The target is holo-[acyl-carrier-protein] synthase from Actinomycetota, the enzyme that attaches a phosphopantetheine arm to acyl carrier protein.

Target sequence: MSGAVVLGVGVDLVHVPSFEQQLELAGSRFAGVFTPGERRDVADRAAGHGGGSGRHLAVRWAAKEALVKAWSASLFGEPPVMGDEALRQVEVVCDAWGRPRLRLLGAVATHLPDVETHLSLAHDADHALAYVLLTH

The starting design is a 93-residue minibinder: MNYKKLTPQEKKAYDDAAKTIEEFAAAGKSDLELLLELVKRYYESGSSDTGTLAVEALEEKGYPALSKILFKALKADTKEEAEKAAEELLKAQ

Backbone model:
Amino acid sequence: MSGAVVLGVGVDLVHVPSFEQQLELAGSRFAGVFTPGERRDVADRAAGHGGGSGRHLAVRWAAKEALVKAWSASLFGEPPVMGDEALRQVEVVCDAWGRPRLRLLGAVATHLPDVETHLSLAHDADHALAYVLLTH
Amino acid sequence: MNYKKLTPQEKKAYDDAAKTIEEFAAAGKSDLELLLELVKRYYESGSSDTGTLAVEALEEKGYPALSKILFKALKADTKEEAEKAAEELLKAQ
Repeated sequence: MSGAVVLGVGVDLVHVPSFEQQLELAGSRFAGVFTPGERRDVADRAAGHGGGSGRHLAVRWAAKEALVKAWSASLFGEPPVMGDEALRQVEVVCDAWGRPRLRLLGAVATHLPDVETHLSLAHDADHALAYVLLTH
Repeated sequence: MNYKKLTPQEKKAYDDAAKTIEEFAAAGKSDLELLLELVKRYYESGSSDTGTLAVEALEEKGYPALSKILFKALKADTKEEAEKAAEELLKAQ
């Protein structure tokens, strides 16, 4: 095959203090999207840095949103395929050196079987950012 | 889940969970016994993959209700809390 074809791009910018307030609400839609692996990784990072887990969750929320936005862009002109349940099926995983990538689970993986995801994360001051490219 | 894209470590975590599911089904173990074994393995492991990939294995092996219960139960801080949550969630079915 000659080169990869870009299917879509997505970005999400999260104001961390606002996100943290949302997490504390009873029945928060944000808390239910994080996988066991993400929760363990976030807990490990928070313990190592002496802070709370909120900013580490915020950047993973941004990554999930950025994936959904990139997917939505690839469907321009077509209705959405999935609702909010998609967010818990997009997982941020890290290697031994802390490099993040996305793992697609469940129905999301079924809808995107031949898609490669490319993820970059940034954090500065009170904001977290995630950038996702989808290619095939 | 796209199994071919998993690393060898991730494949092992998925395969171990899938084997446990199949062995417990063949042995006639209860849904609770299976959930408690998967909870135990998550809290005893040093790997973040064991929880998520067990949840995925339950879904793919045809146990979507148990998959949802495990996902929720593994939010607990300790194994004992997760075991109680799994039992309570199963009873609420």

The site on the target spans a helical patch around T35, P36, R39 and R40, nearby R88, strands carrying E91, R101 and R103, and a loop containing L105 and G106. All structures and binding effects described here are computed, and none is measured.

## Candidate 1

What does D49L + K75W do to the starting design?

Prediction: It ranks far lower, with no reliable binding pose. Leucine in binder helix 3 cannot keep D49's salt bridge to target R103, while tryptophan in helix 4 adds bulk where lysine lay against target R39. Either mutation could be responsible.

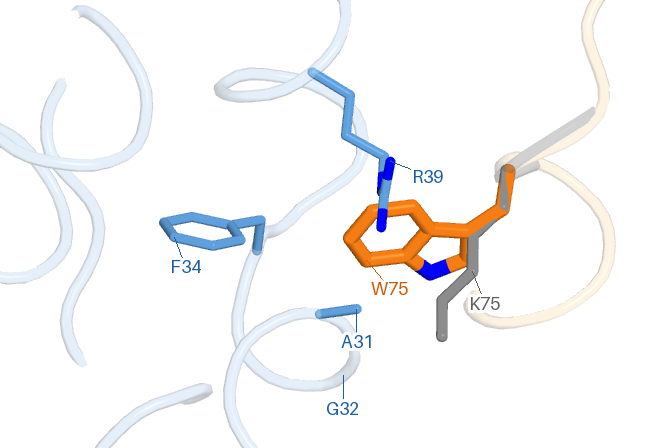
K75W overlaid on the starting pose, with the old side chain gray, the new one orange and target A31, G32, F34 and R39 blue. Dashes in these pictures mark polar contacts in a single prediction; the text counts only contacts that most of the models share.

## Candidate 2

How does E10K + E56I + K75Y fare?

Prediction: Predicted affinity decreases sharply, and the binder's placement becomes uncertain. In the starting design, E10 pairs with target R101 and R103, E56 contacts target L105 and G106, and K75 rests against target R39. The effects of the three mutations cannot be separated here.

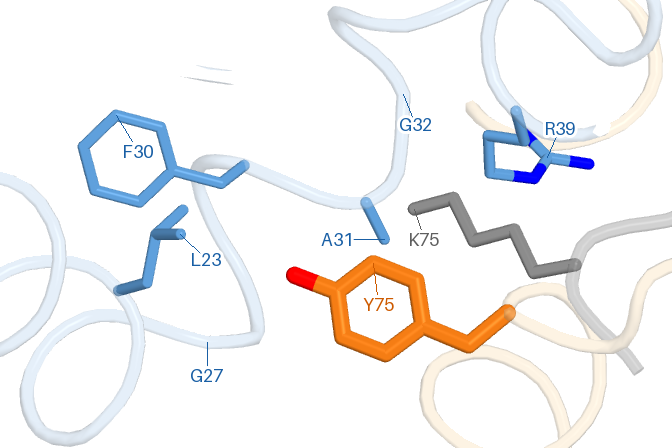
K75Y with target residues including F30, A31, G32 and R39.

## Candidate 3

What about E10K alone?

Prediction: This mutation is severely damaging by itself, leaving no dependable pose. The helix 1 glutamate forms salt bridges with target R101 and R103, so lysine probably turns attraction into repulsion. That could also suffice to explain candidate 2.

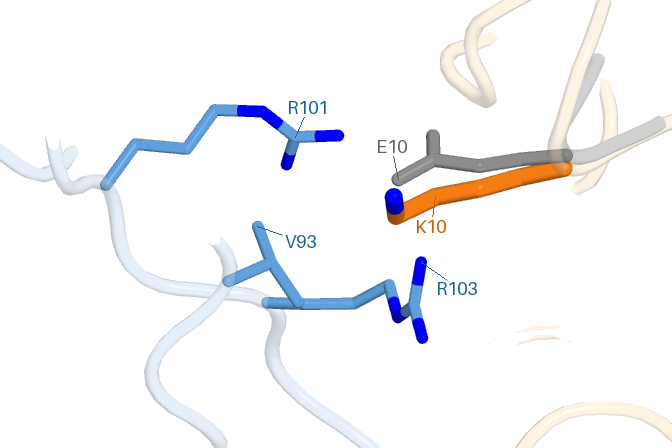
E10K overlaid on the starting pose, beside target V93, R101 and R103.

## Candidate 4

What follows from Y42I in helix 2?

Prediction: The design ranks much lower and cannot be placed with confidence. The binder's tyrosine lies against target P36 and R40 and hydrogen-bonds to the P36 backbone. Isoleucine is hydrophobic too, but likely lacks the reach of the ring, and it has no hydroxyl.

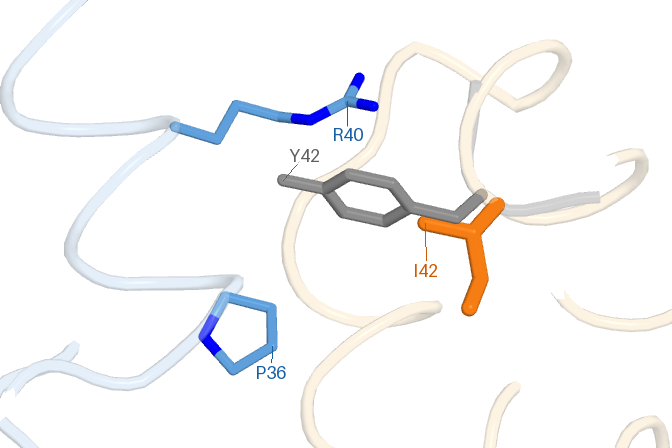
Y42I overlaid on the starting pose, beside target P36 and R40.

## Candidate 5

How does E59Y in helix 3 compare?

Prediction: It ranks higher and becomes the current lead. Glutamate has no stable contact here, whereas tyrosine rests on target G106. Glycine leaves its backbone accessible, which plausibly suits a flat ring. The gain comes although binder S48 stops packing against target R40.

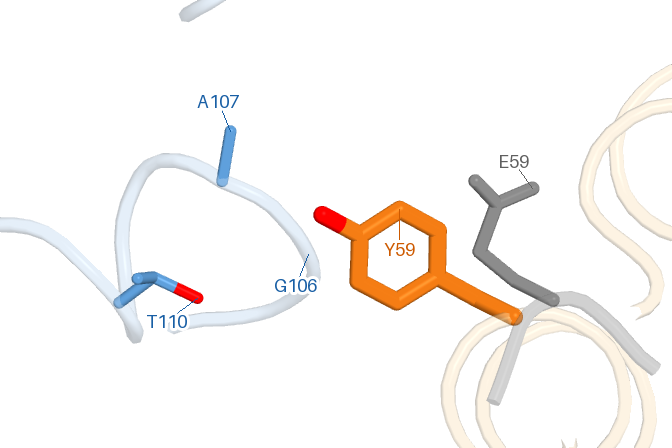
E59Y with target G106, A107 and T110.

## Candidate 6

What does S45Q + Y59L do to the current lead?

Prediction: Predicted affinity decreases. Leucine only grazes target G106, and binder positions 45 and 47 lose their backbone hydrogen bonds to target R40. Binder G46 and S48 pick up contacts with that arginine, apparently without compensating. The cost could lie in the altered loop, the missing ring or both.

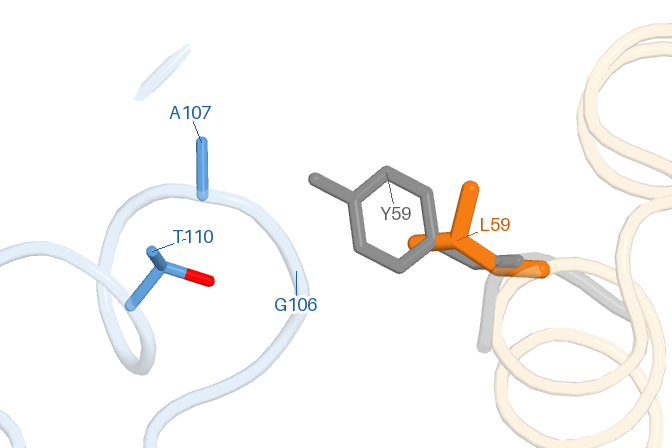
Y59L with target G106, A107 and T110.

## Candidate 7

How does the loop mutation S47M fare?

Prediction: It is predicted to be highly damaging. Position 47 loses its backbone hydrogen bond to target R40, and the binder shifts. Its Y42 no longer hydrogen-bonds to target P36, and its S48 leaves target G37. A long, nonpolar side chain may disfavor the loop shape behind these contacts.

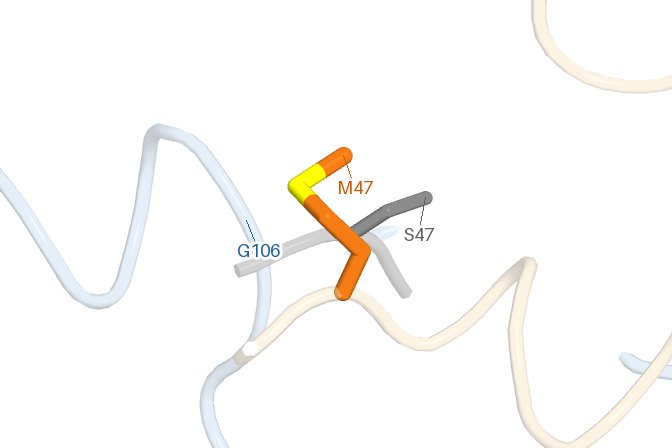
S47M near target G106, with the previous binder overlaid on the new pose.

## Candidate 8

What happens with F71L in helix 4?

Prediction: The candidate ranks far lower, and no trustworthy pose emerges. Phenylalanine spreads across target F34, T35, P36 and R88. Leucine keeps the nonpolar character, which suggests that the ring's size and shape matter.

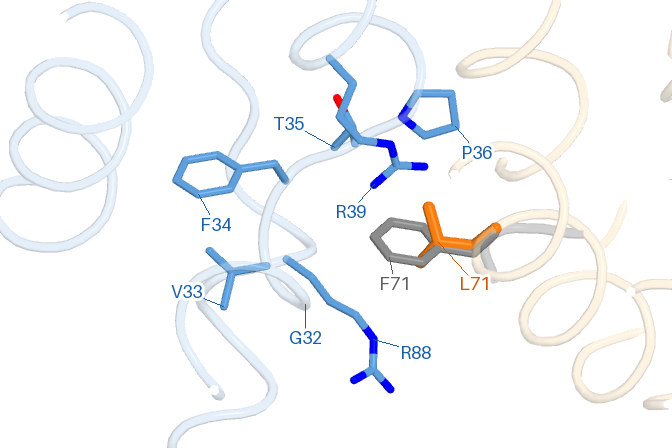
F71L overlaid on the lead's pose, with target residues including F34, T35, P36 and R88.

## Candidate 9

Where does M1L + L74D rank?

Prediction: Far below the current lead. Binder residue 1 makes only glancing contacts before and after, and residue 74 stays against target P36, so the contacts explain little. One possibility is the cost of pressing a charged aspartate against a nonpolar proline ring.

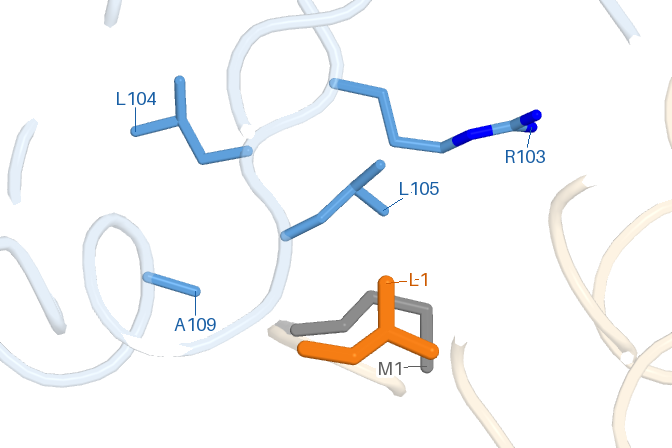
M1L with target R103, L104, L105 and A109.

## Candidate 10

What is the effect of S48M + L53V + L74K?

Prediction: Predicted affinity falls steeply, with no secure pose. Methionine removes the hydroxyl from a serine that hydrogen-bonds to target D41, valine shortens a side chain lying on target R103, and lysine brings charge toward target P36. Any of these might contribute.

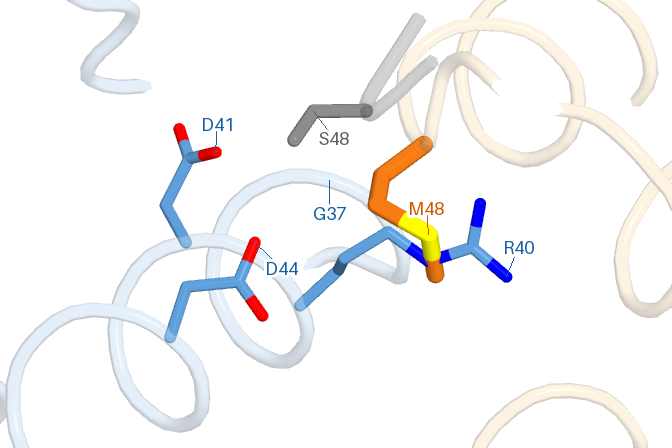
S48M overlaid on the lead's pose, beside target G37, R40, D41 and D44.

## Candidate 11

How does V55A + Y59A compare?

Prediction: It ranks much lower, and its placement is unresolved. In the current lead, V55 brushes target P36 and Y59 covers target G106. Trimming both probably removes useful packing surface from helix 3, though their shares are unknown.

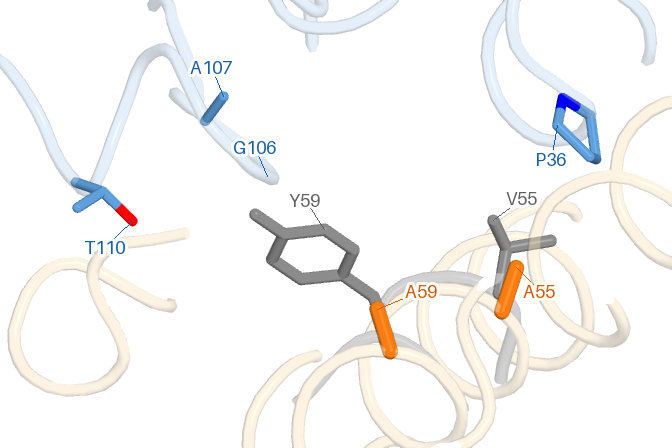
V55A + Y59A overlaid on the lead's pose, with target P36, G106, A107 and T110.

## Candidate 12

What comes of L6N + E10K + E56A?

Prediction: The combination is strongly damaging and yields no reliable pose. Binder L6 only skims target R103, while E56 lies on target L105 and hydrogen-bonds to the G106 backbone. The charge reversal at binder position 10, already damaging alone, may be explanation enough.

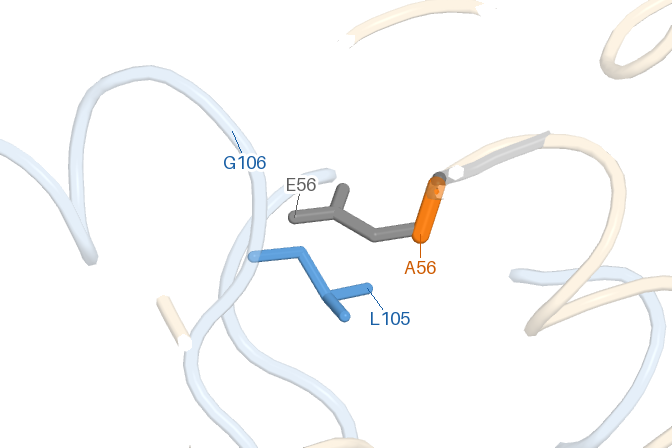
E56A overlaid on the lead's pose, beside target L105 and G106.

## Candidate 13

What does K68E + K75Q do in helix 4?

Prediction: The pair is predicted to be advantageous and joins E59Y in the current lead. Lysine 68 scarcely reaches target R88, but glutamate forms a salt bridge with it. Glutamine 75 keeps the packing against target R39 and adds a backbone hydrogen bond. Both remove positive charge near arginines, so either could help.

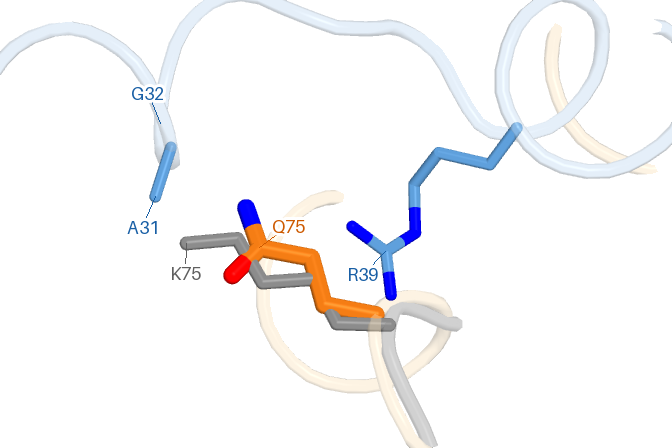
K75Q with target A31, G32 and R39.

## Candidate 14

How does T52F + F71N fare?

Prediction: It ranks far lower, with an uncertain pose. Binder T52 hydrogen-bonds to target E91 and the G37 backbone, in a spot where phenylalanine may be too bulky and nonpolar. Asparagine meanwhile removes the ring lying across target T35, P36 and R88.

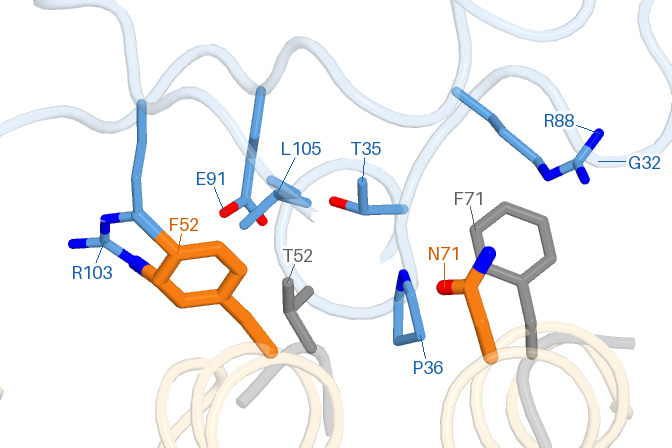
T52F + F71N with target residues including T35, P36, R88 and E91.

## Candidate 15

What happens with F71D + Q75W?

Prediction: Predicted affinity decreases greatly. Aspartate gains a salt bridge to target R88, and tryptophan lies against target A31 and R39. However, the F71 ring is gone, binder E68 loses its own bridge to R88, and binder Y59 leaves target G106. The new contacts seem a poor exchange.

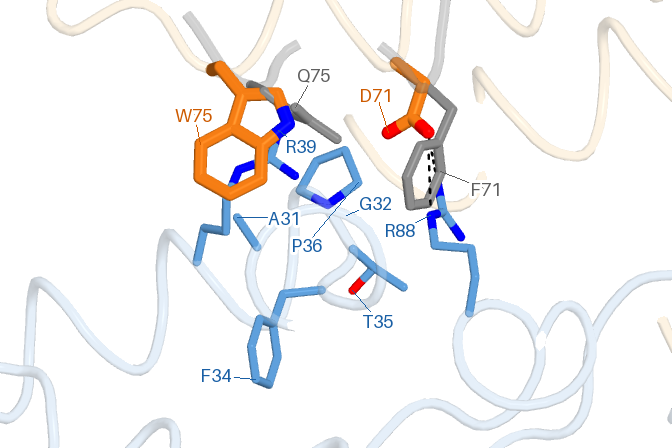
F71D + Q75W with target residues including A31, P36, R39 and R88.

## Candidate 16

And Y59I + F71D + Q75W?

Prediction: This also ranks far below the current lead. Aspartate now pairs with both target R39 and R88, but isoleucine makes no lasting contact, binder E68 loses its bridge and binder Y42 stops packing against target P36. Added charge pairs again appear unable to replace aromatic packing.

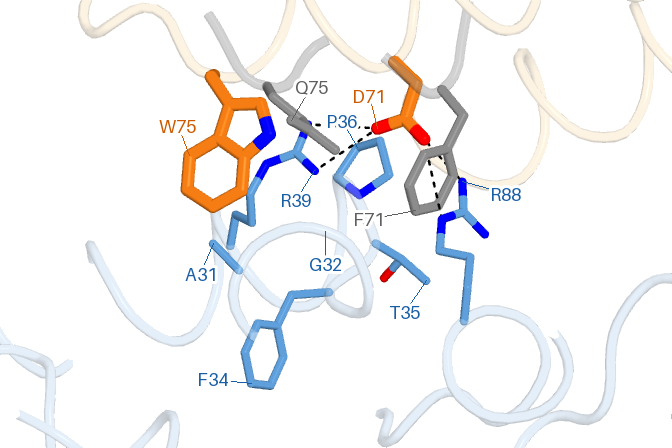
F71D + Q75W in this candidate, with target residues including A31, P36, R39 and R88.

## Candidate 17

Where does S47D + T52S + Q75K rank?

Prediction: Higher, so all three mutations enter the current lead. Aspartate keeps the backbone hydrogen bond to target R40, and its charge may suit that arginine. Serine retains threonine's bonds to target E91 and G37 and adds one to T35, while packing less. The restored lysine only brushes target G32 and R39. No single mutation can take the credit.

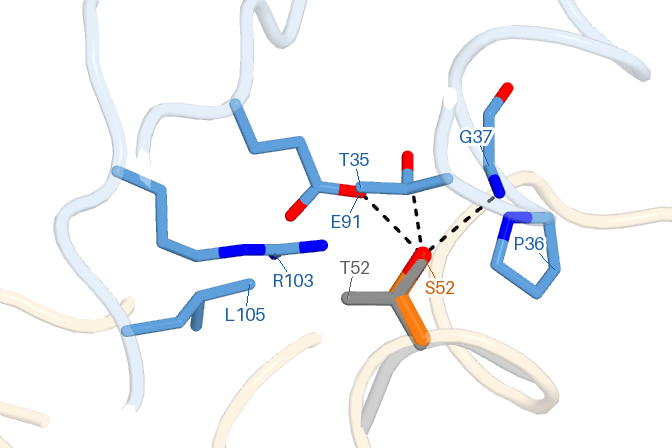
T52S with target residues including T35, G37, E91 and L105.

## Candidate 18

What does K75Q do on its own?

Prediction: It is tolerated, ranking about the same, and the current lead keeps lysine. Glutamine sits more closely against target R39 without evident benefit. This suggests that K68E drives the gain in candidate 13, although the surrounding sequence differs.

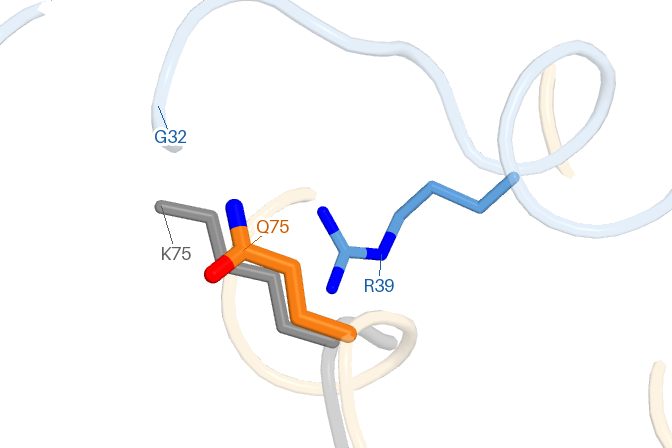
K75Q with target G32 and R39.

## Candidate 19

How does E68D + F71V compare?

Prediction: Predicted affinity drops sharply. Neither shorter side chain holds a steady contact, so the bridge to target R88 and the ring's packing around target P36 disappear. The binder shifts, and its S45 and D47 lose their hydrogen bonds to target R40. Preserving charge and hydrophobicity without reach appears insufficient.

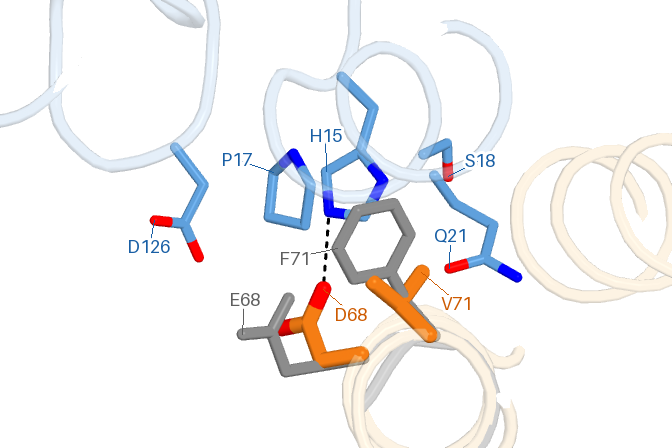
E68D + F71V near target H15, P17, S18, Q21 and D126, with the previous binder overlaid on the new pose.

## The overall lead

Which design ranks highest?

Candidate 17, which differs from the start by S47D + T52S + E59Y + K68E, ranks far above it and has a confidently predicted interface.

Final sequence: MNYKKLTPQEKKAYDDAAKTIEEFAAAGKSDLELLLELVKRYYESGDSDTGSLAVEALYEKGYPALSEILFKALKADTKEEAEKAAEELLKAQ

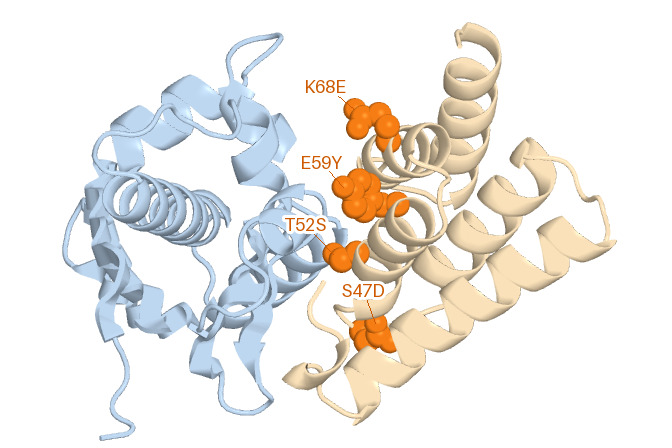
The final complex, with the target pale blue, the binder pale orange and side chains that differ from the start as orange spheres.

## What the target wants

What do the predictions favor in a binder?

They favor acidic side chains facing the target's arginines: binder E10 at R101 and R103, D49 at R103, and E68 at R88. The evidence is firmest for E10, the only one of these mutated alone.

They also favor aromatic rings, with binder Y42 and F71 around target P36 and binder Y59 on target G106. Small polar residues at binder positions 45, 47, 48 and 52 supply hydrogen bonds to target R40, D41, T35 and E91. Binder L53, E56 and L74 add packing, though they are tested only in combinations. Binder position 75 accepts lysine or glutamine.

The predictions argue against a positive charge at binder position 10, methionine at 47, and smaller aliphatic side chains in place of the rings at 42 and 71. Every candidate that gives up F71 ranks far lower, even when it gains new salt bridges.